The starting design is a nanobody set against the C-terminal domain of an aromatic-ring-hydroxylating dioxygenase alpha subunit from Rhodobacterales.

Target: MLVNSDALFPYPIEPGTRIVPEVTMRFPYRWWLNSELRLTADPEVRAAAFDLICISQDEDPPGTLPTNEEMLARMSGFTLDEWLRLMRRDPSPLHGWELANCGARGIRHYHPVCLRIAQEALSGDATP

Starting nanobody: QVQLVESGGGLVQAGGSLRLSCGASGTTSLLYAMGWYRQASGKQRELVASINLNGKTKYADSVKGRFTISRDNAKNTVYLQMNSLKPEDTAVYYCKALLTNNNRLYEYWGQGTQVTVSS

A model of the two together, with the target as the first chain:
Amino acid sequence: MLVNSDALFPYPIEPGTRIVPEVTMRFPYRWWLNSELRLTADPEVRAAAFDLICISQDEDPPGTLPTNEEMLARMSGFTLDEWLRLMRRDPSPLHGWELANCGARGIRHYHPVCLRIAQEALSGDATP
Amino acid sequence: QVQLVESGGGLVQAGGSLRLSCGASGTTSLLYAMGWYRQASGKQRELVASINLNGKTKYADSVKGRFTISRDNAKNTVYLQMNSLKPEDTAVYYCKALLTNNNRLYEYWGQGTQVTVSS
Repeated sequence: MLVNSDALFPYPIEPGTRIVPEVTMRFPYRWWLNSELRLTADPEVRAAAFDLICISQDEDPPGTLPTNEEMLARMSGFTLDEWLRLMRRDPSPLHGWELANCGARGIRHYHPVCLRIAQEALSGDATP
Repeated sequence: QVQLVESGGGLVQAGGSLRLSCGASGTTSLLYAMGWYRQASGKQRELVASINLNGKTKYADSVKGRFTISRDNAKNTVYLQMNSLKPEDTAVYYCKALLTNNNRLYEYWGQGTQVTVSS
């Protein structure tokens, strides 16, 4: 049965918003270094997770990822079978990601830290 | 097609234990949340316990400390360990799973398994 997406977290960045290529992200490295994922995950999972953090900043809306497993695999540089094996680990590459209602873009993964990075980049705090 | 299959229900004396299992088949998609609901005769279906992709759990107040939900991602299976059972726990227990397909969220329900706790 289809679930009403209005019950999900309403993602605060409008669809169609884009961080321009000239802006660099402010990466919260202390959070990353102390994160459960970085401290406990297998190396392949850590690598995929870090890449996905970066990839999300080029997504629409920024700070989100698709829910399609084949797209996630391709984005992260894995075959679908490899990606699914990583997703069965604990932690997985999507540890800390949740679902959000992204309006016209549908339901997507978001991560609170990736949302903050995107918001900082969009607010004009980033250096031109 | 996605199917949820429950097992482990039955008749047990008060103070006893049961372990419910719910396996998901017919999908390779991420199961974002899985959980157990129960419906006693003449009552509305209520949440008992849920667990999300990240392992965070929620419990009804009436079962906290007695029931434990867990998941095995490799088997796409969720478990409910029910200890210190009371006659008030008598109900049909339903497994529910949430997954996405084409950027939309779907929920799936099992057929239910009867749990009966005798005094």

Residues are numbered sequentially along each chain, not by an antibody scheme. The binder's CDR3 makes backbone hydrogen bonds with target Met1, Val3 and Ile107. CDR1 rests against target Glu69, Met87 and Leu99, while CDR2 meets target His95 through Trp97. Every structure and outcome here is computed, not measured.

## Positions 29, 32 and 54

Binder Ser29 grazes target Glu69, Tyr32 rests on target Leu99, and Asn54 bonds to the target backbone at Gly96 and Trp97. Do Ser29 to Thr, Tyr32 to Trp and Asn54 to Arg affect binding at all?

Yes, predicted binding weakens greatly. No reliable pose emerges, so contacts cannot tell us why.

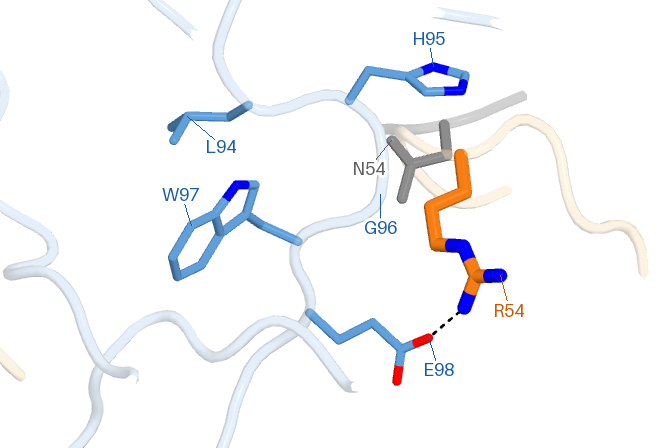
Asn54 to Arg beside target Leu94 through Glu98, with the old side chain gray, the new one orange and the target's residues blue. These views use one predicted model apiece and draw its polar contacts as dashes; only those that persist from model to model count as bonds in the text.

## Positions 32 and 105

Binder Leu105 touches target Val3 and bonds to its backbone, while Tyr32 lies on target Leu99. How do Tyr32 to Arg and Leu105 to Ala affect affinity?

Predicted affinity rises, and this mutant becomes the current lead. Arg32 forms a salt bridge with target Glu69 and a hydrogen bond with target His109, and binder Ser29 now bonds to Glu69 too. Ala105 keeps its backbone bond, which needs no large side chain. The charge pairing may help, but neither mutation is tested alone.

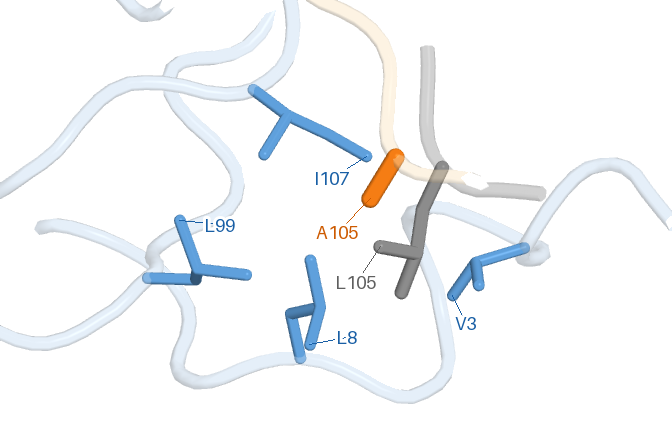
Leu105 to Ala near target Val3 and Ile107.

## Positions 100 and 106

Binder Thr100 contacts target Thr67 and Leu99, and Tyr106 covers target Leu2. True or false: with Thr100 to Ile and Tyr106 to Arg, the mutant binds less well than the current lead?

True, it is predicted to bind less well. Ile100 retains only Thr67, Arg106 finds no lasting partner, and binder Ala105 lets go of target Val3. A charged side chain may suit Leu2 less than a ring does.

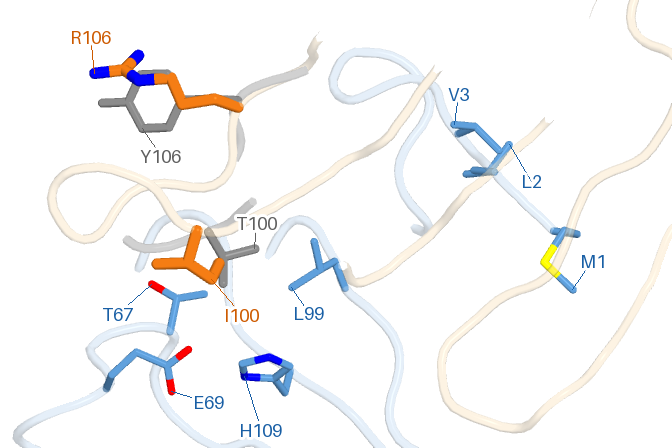
Thr100 to Ile and Tyr106 to Arg near target Leu2, Thr67 and Leu99.

## Positions 98 and 103

Binder Leu98 brushes target Val3 and Leu99. Asn103 touches target Gly106 and bonds through its backbone to target Thr67 and Ile107. True or false: Leu98 to Gly and Asn103 to Gly would cost some binding?

True, predicted binding drops. Those backbone bonds survive, but the Gly106 contact goes, and two glycines may leave CDR3 too flexible.

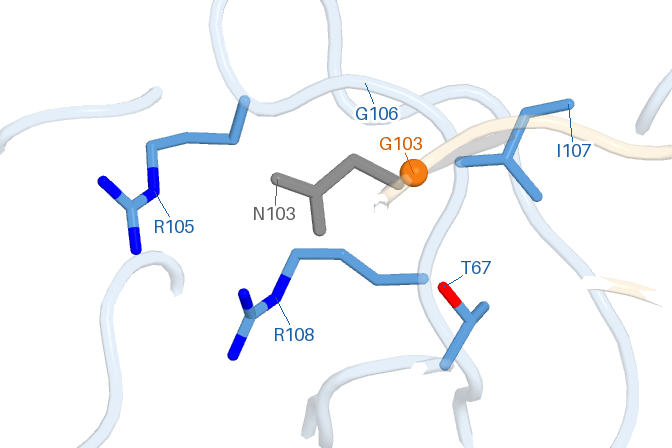
Asn103 to Gly near target Thr67, Gly106 and Ile107.

## Positions 53 and 100

Binder Leu53 skims target Leu94, His95 and Trp97, while Thr100 meets target Thr67 and Leu99. Do Leu53 to Ile and Thr100 to Ser loosen the hold?

Yes, the modelled hold is much weaker. Ile53 still makes only glancing contact, Ser100 keeps both partners, and binder Ser29 leaves target Glu69. These shifts hardly explain so large a fall.

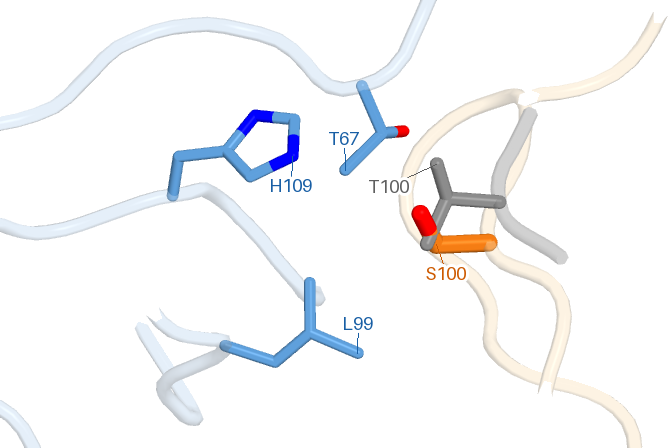
Thr100 to Ser near target Thr67 and Leu99.

## Position 53

Does Leu53 to Trp, on its own, do anything at that lightly touched patch?

Yes, it strengthens predicted binding and gives us a new current lead. Trp53 lies against target Leu94, Trp97, Glu98 and His109, and bonds to the Leu94 backbone. Binder Asn54 regains its bonds to the target backbone. The broad indole probably fills space that leucine leaves empty.

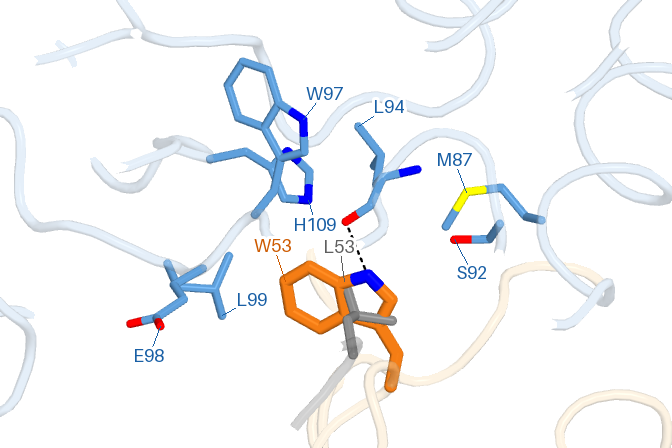
Leu53 to Trp among target Leu94, Trp97, Glu98 and His109.

## Position 54

Binder Asn54 touches target His95 and bonds to the backbone of Gly96 and Trp97. What does Asn54 to Phe do to affinity?

Predicted affinity falls. Phe54 contacts target His95, Gly96 and Glu98 but cannot make those bonds, and binder Trp53 loses its bond to target Leu94. In this setting, the added packing apparently fails to compensate.

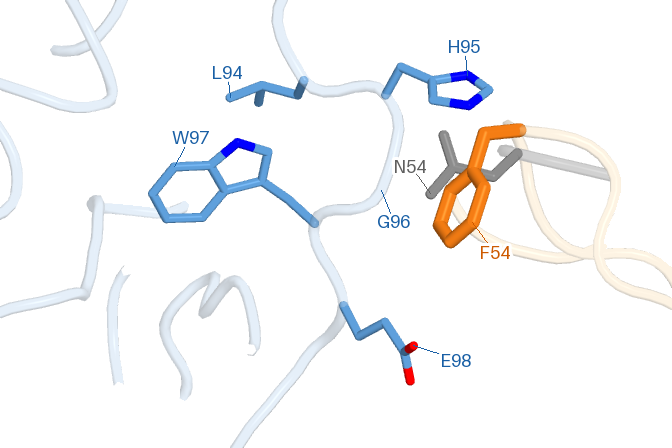
Asn54 to Phe beside target His95, Gly96 and Glu98.

## Positions 29 and 54

Binder Ser29 bonds to target Glu69, and Asn54 to the target backbone. True or false: Ser29 to Lys with Asn54 to Phe binds less well than the current lead?

True, and the predicted loss is large. Lys29 touches Glu69 but forms neither a hydrogen bond nor a salt bridge. Since Phe54 alone costs less, lysine probably adds to the damage.

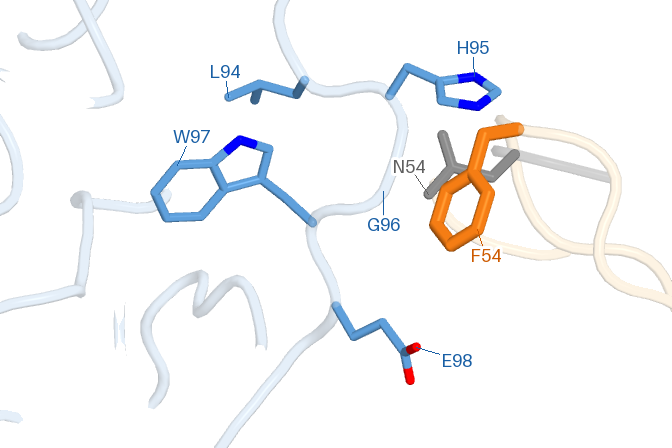
Asn54 to Phe near target Leu94 through Glu98.

## Positions 53 and 104

Binder Trp53 spans target Leu94, Trp97, Glu98 and His109, and Arg104 leans on target Leu2. Would Trp53 to Ile and Arg104 to His cost binding?

Yes, a great deal in the prediction. His104 still meets Leu2, whereas Ile53 scarcely reaches target Met87 and Trp97, so the missing indole is the likelier cause.

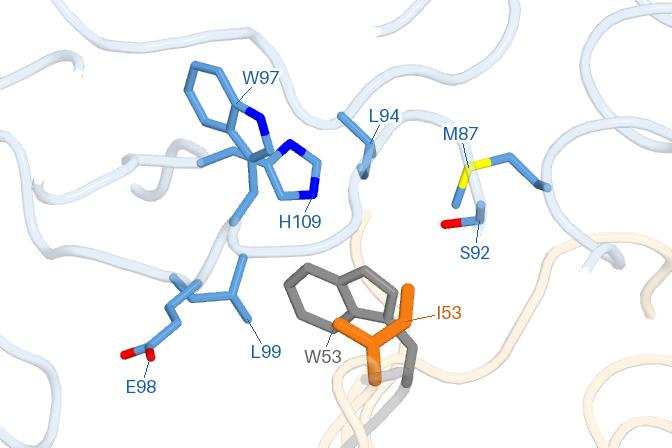
Trp53 to Ile among target Met87, Leu94, Trp97 and His109.

## Positions 29, 32 and 54

Binder Ser29 and Arg32 both engage target Glu69, while Asn54 holds the target backbone. Do Ser29 to Lys, Arg32 to Tyr and Asn54 to Phe reduce the grip?

Yes, the predicted grip weakens sharply, with no dependable pose. Both bonds to Glu69 are disturbed at once, though we cannot apportion the blame.

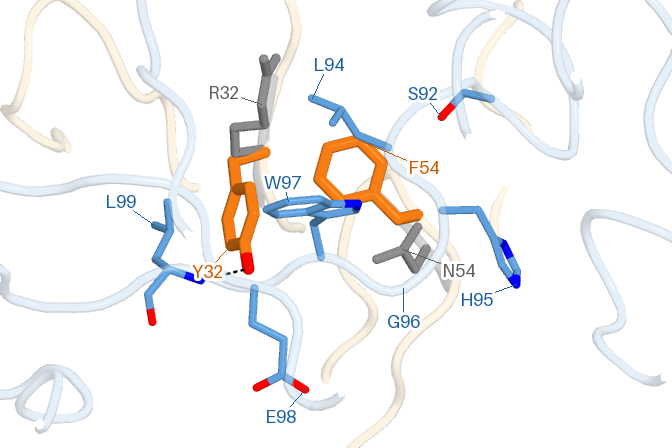
Asn54 to Phe and Arg32 to Tyr near target His95, Glu98 and Leu99.

## Positions 29 and 32

Take just those two partners of target Glu69. Do Ser29 to Phe and Arg32 to Tyr change binding?

Yes, predicted binding is far weaker, and the pose is uncertain. A bulky ring may fit poorly where serine meets a carboxylate.

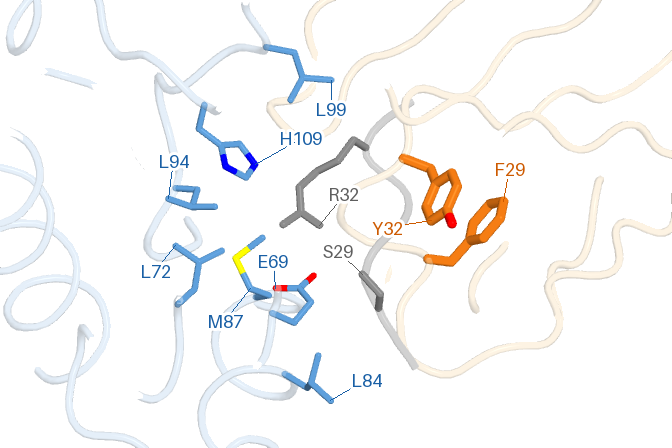
Arg32 to Tyr and Ser29 to Phe, laid onto the earlier design's pose near target Glu69, Met87 and Leu99.

## Position 32

Binder Arg32 links target Glu69 and His109. What does Arg32 to Lys do to affinity?

Computed affinity decreases. Lys32 settles against target Leu99 and His109 without the salt bridge, and binder Ser29 loses its bond to Glu69. Positive charge alone seems unable to replace arginine's reach and branched tip.

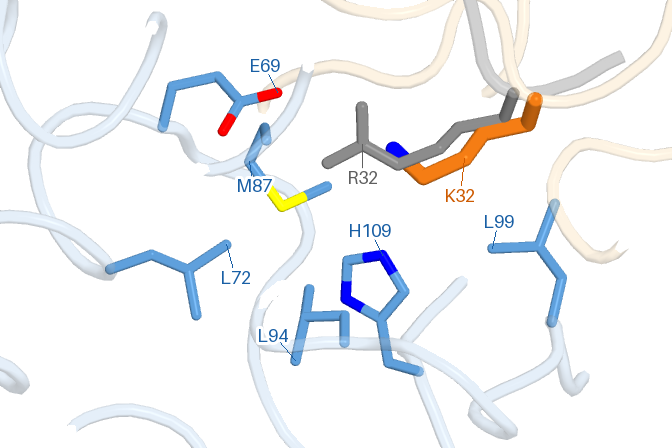
Arg32 to Lys near target Glu69, Leu99 and His109.

## Positions 29 and 105

Binder Ser29 bonds to target Glu69, and Ala105 sits on target Val3. True or false: Ser29 to Asp with Ala105 to Asn binds less well than the current lead?

True, far less well by prediction, and without a trustworthy pose. Aspartate could repel Glu69, and asparagine may be too polar for Val3.

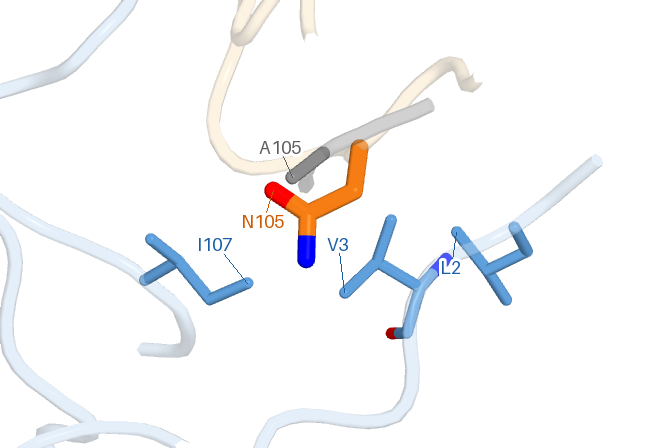
Ala105 to Asn, laid onto the earlier design's pose near target Leu2, Val3 and Ile107.

## Positions 104 and 105

Binder Arg104 and Ala105 rest on target Leu2 and Val3, respectively. Would Arg104 to Met and Ala105 to Phe sacrifice binding?

Yes, predicted binding falls steeply, and no convincing pose remains. Phenylalanine might crowd the paired backbones, but that is a guess.

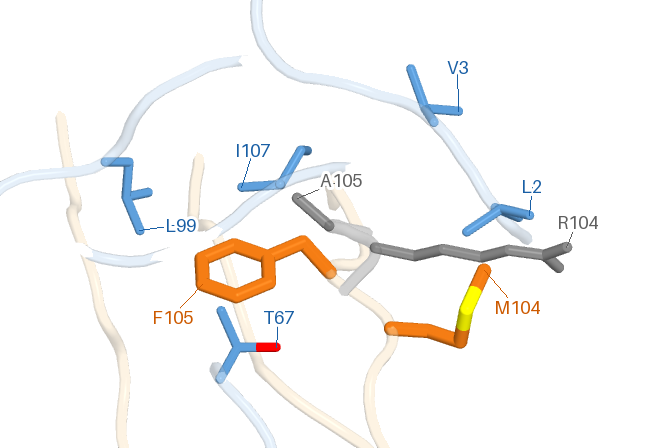
Ala105 to Phe and Arg104 to Met near target Leu2, Val3 and Ile107.

## Positions 30, 102 and 104

Binder Leu30 contacts target Met87 and Arg88, Asn102 bonds to target Asn68, and Arg104 touches target Leu2. Do Leu30 to Tyr, Asn102 to Arg and Arg104 to Lys loosen the hold?

Yes, the expected hold is far weaker. With no settled pose, the cause stays open.

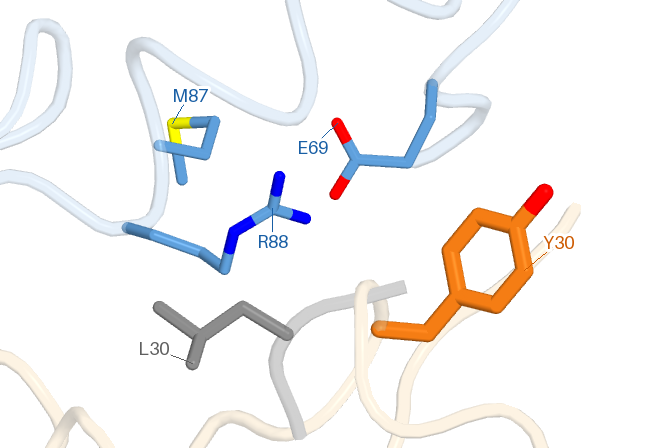
Leu30 to Tyr near target Glu69, Met87 and Arg88.

## Positions 30, 32 and 53

Binder Leu30 meets target Met87, Arg32 pairs with target Glu69, and Trp53 covers the patch around target Trp97. Do Leu30 to Ile, Arg32 to Pro and Trp53 to Val matter?

Yes, predicted binding weakens greatly, leaving no reliable pose. Valine probably underfills that patch, and proline may distort CDR1.

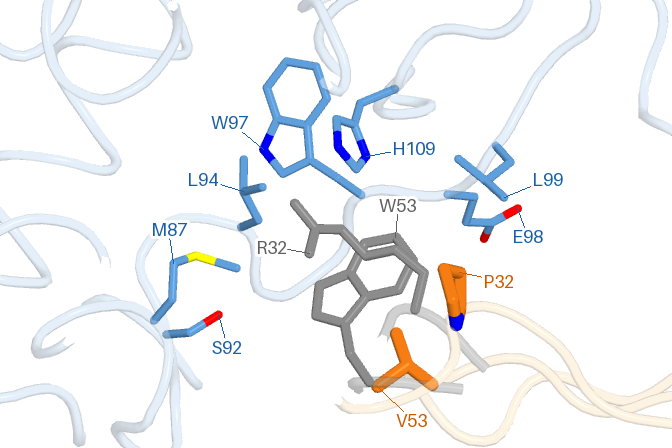
Trp53 to Val and Arg32 to Pro near target Leu94, Trp97, Leu99 and His109.

## Positions 31, 32 and 54

Binder Leu31 has no lasting target contact, Arg32 holds target Glu69 and His109, and Asn54 bonds to the target backbone. How do Leu31 to Pro, Arg32 to Tyr and Asn54 to Phe affect affinity?

Predicted affinity increases, making this the current lead. Tyr32 lies on target Glu98 and Leu99, and Phe54 on target His95, Gly96 and Glu98. Binder Trp53 now bonds to the target's Trp97 backbone, and framework Arg71 gains a salt bridge with target Asp90. Pro31 has no steady partner but may shape CDR1 to suit the rings. The earlier Tyr32 and Phe54 pairing lacked this proline and also carried Lys29, so no single mutation gets the credit.

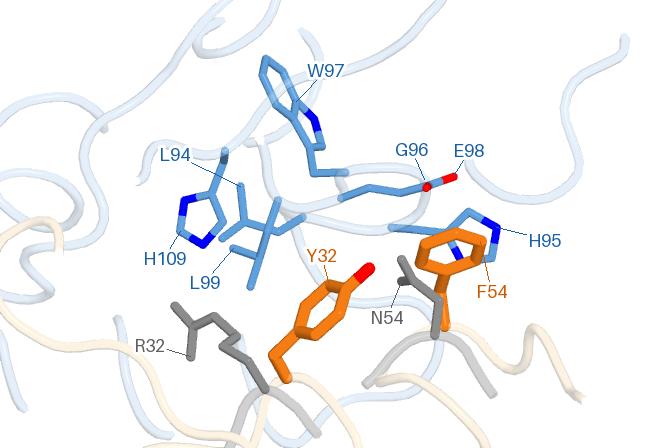
Asn54 to Phe and Arg32 to Tyr near target His95, Gly96, Glu98 and Leu99.

## What this target wants

That mutant is the best overall, with far better predicted binding than the start. It carries Leu31 to Pro, Leu53 to Trp, Asn54 to Phe and Leu105 to Ala, with Tyr32 restored.

Final nanobody: QVQLVESGGGLVQAGGSLRLSCGASGTTSLPYAMGWYRQASGKQRELVASINWFGKTKYADSVKGRFTISRDNAKNTVYLQMNSLKPEDTAVYYCKALLTNNNRAYEYWGQGTQVTVSS

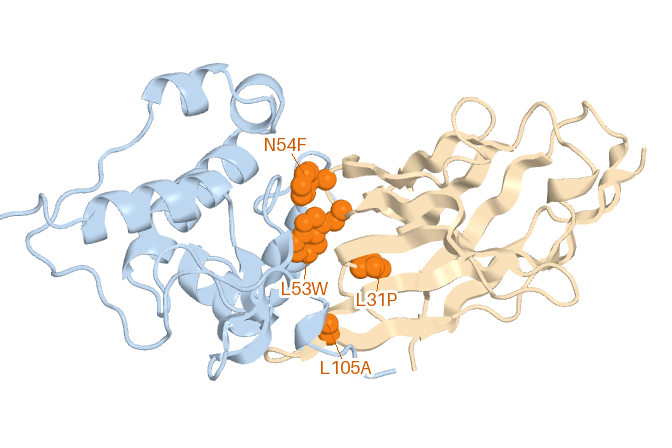
The whole final complex, with the target pale blue, the binder pale orange and side chains that differ from the start as orange spheres.

The predictions most clearly favor a large aromatic at binder position 53, where tryptophan reaches target Met87, Leu94 and His109. They favor Tyr32 and Phe54 around target Glu98 when Pro31 and Ser29 accompany them. With Leu31, the preferred pair is Arg32 and Asn54. In the final design, binder Lys56 and Arg71 add salt bridges to target Glu98 and Asp90.

In CDR3, the predictions favor keeping the backbone bonds from binder positions 103, 105 and 107, with small Ala105 on target Val3, aromatic Tyr106 on target Leu2 and Thr100 against target Thr67 and Leu99. They disfavor replacing binder Ser29, putting smaller aliphatic residues at 53, or adding paired glycines to CDR3, although those warnings all come from combined mutations.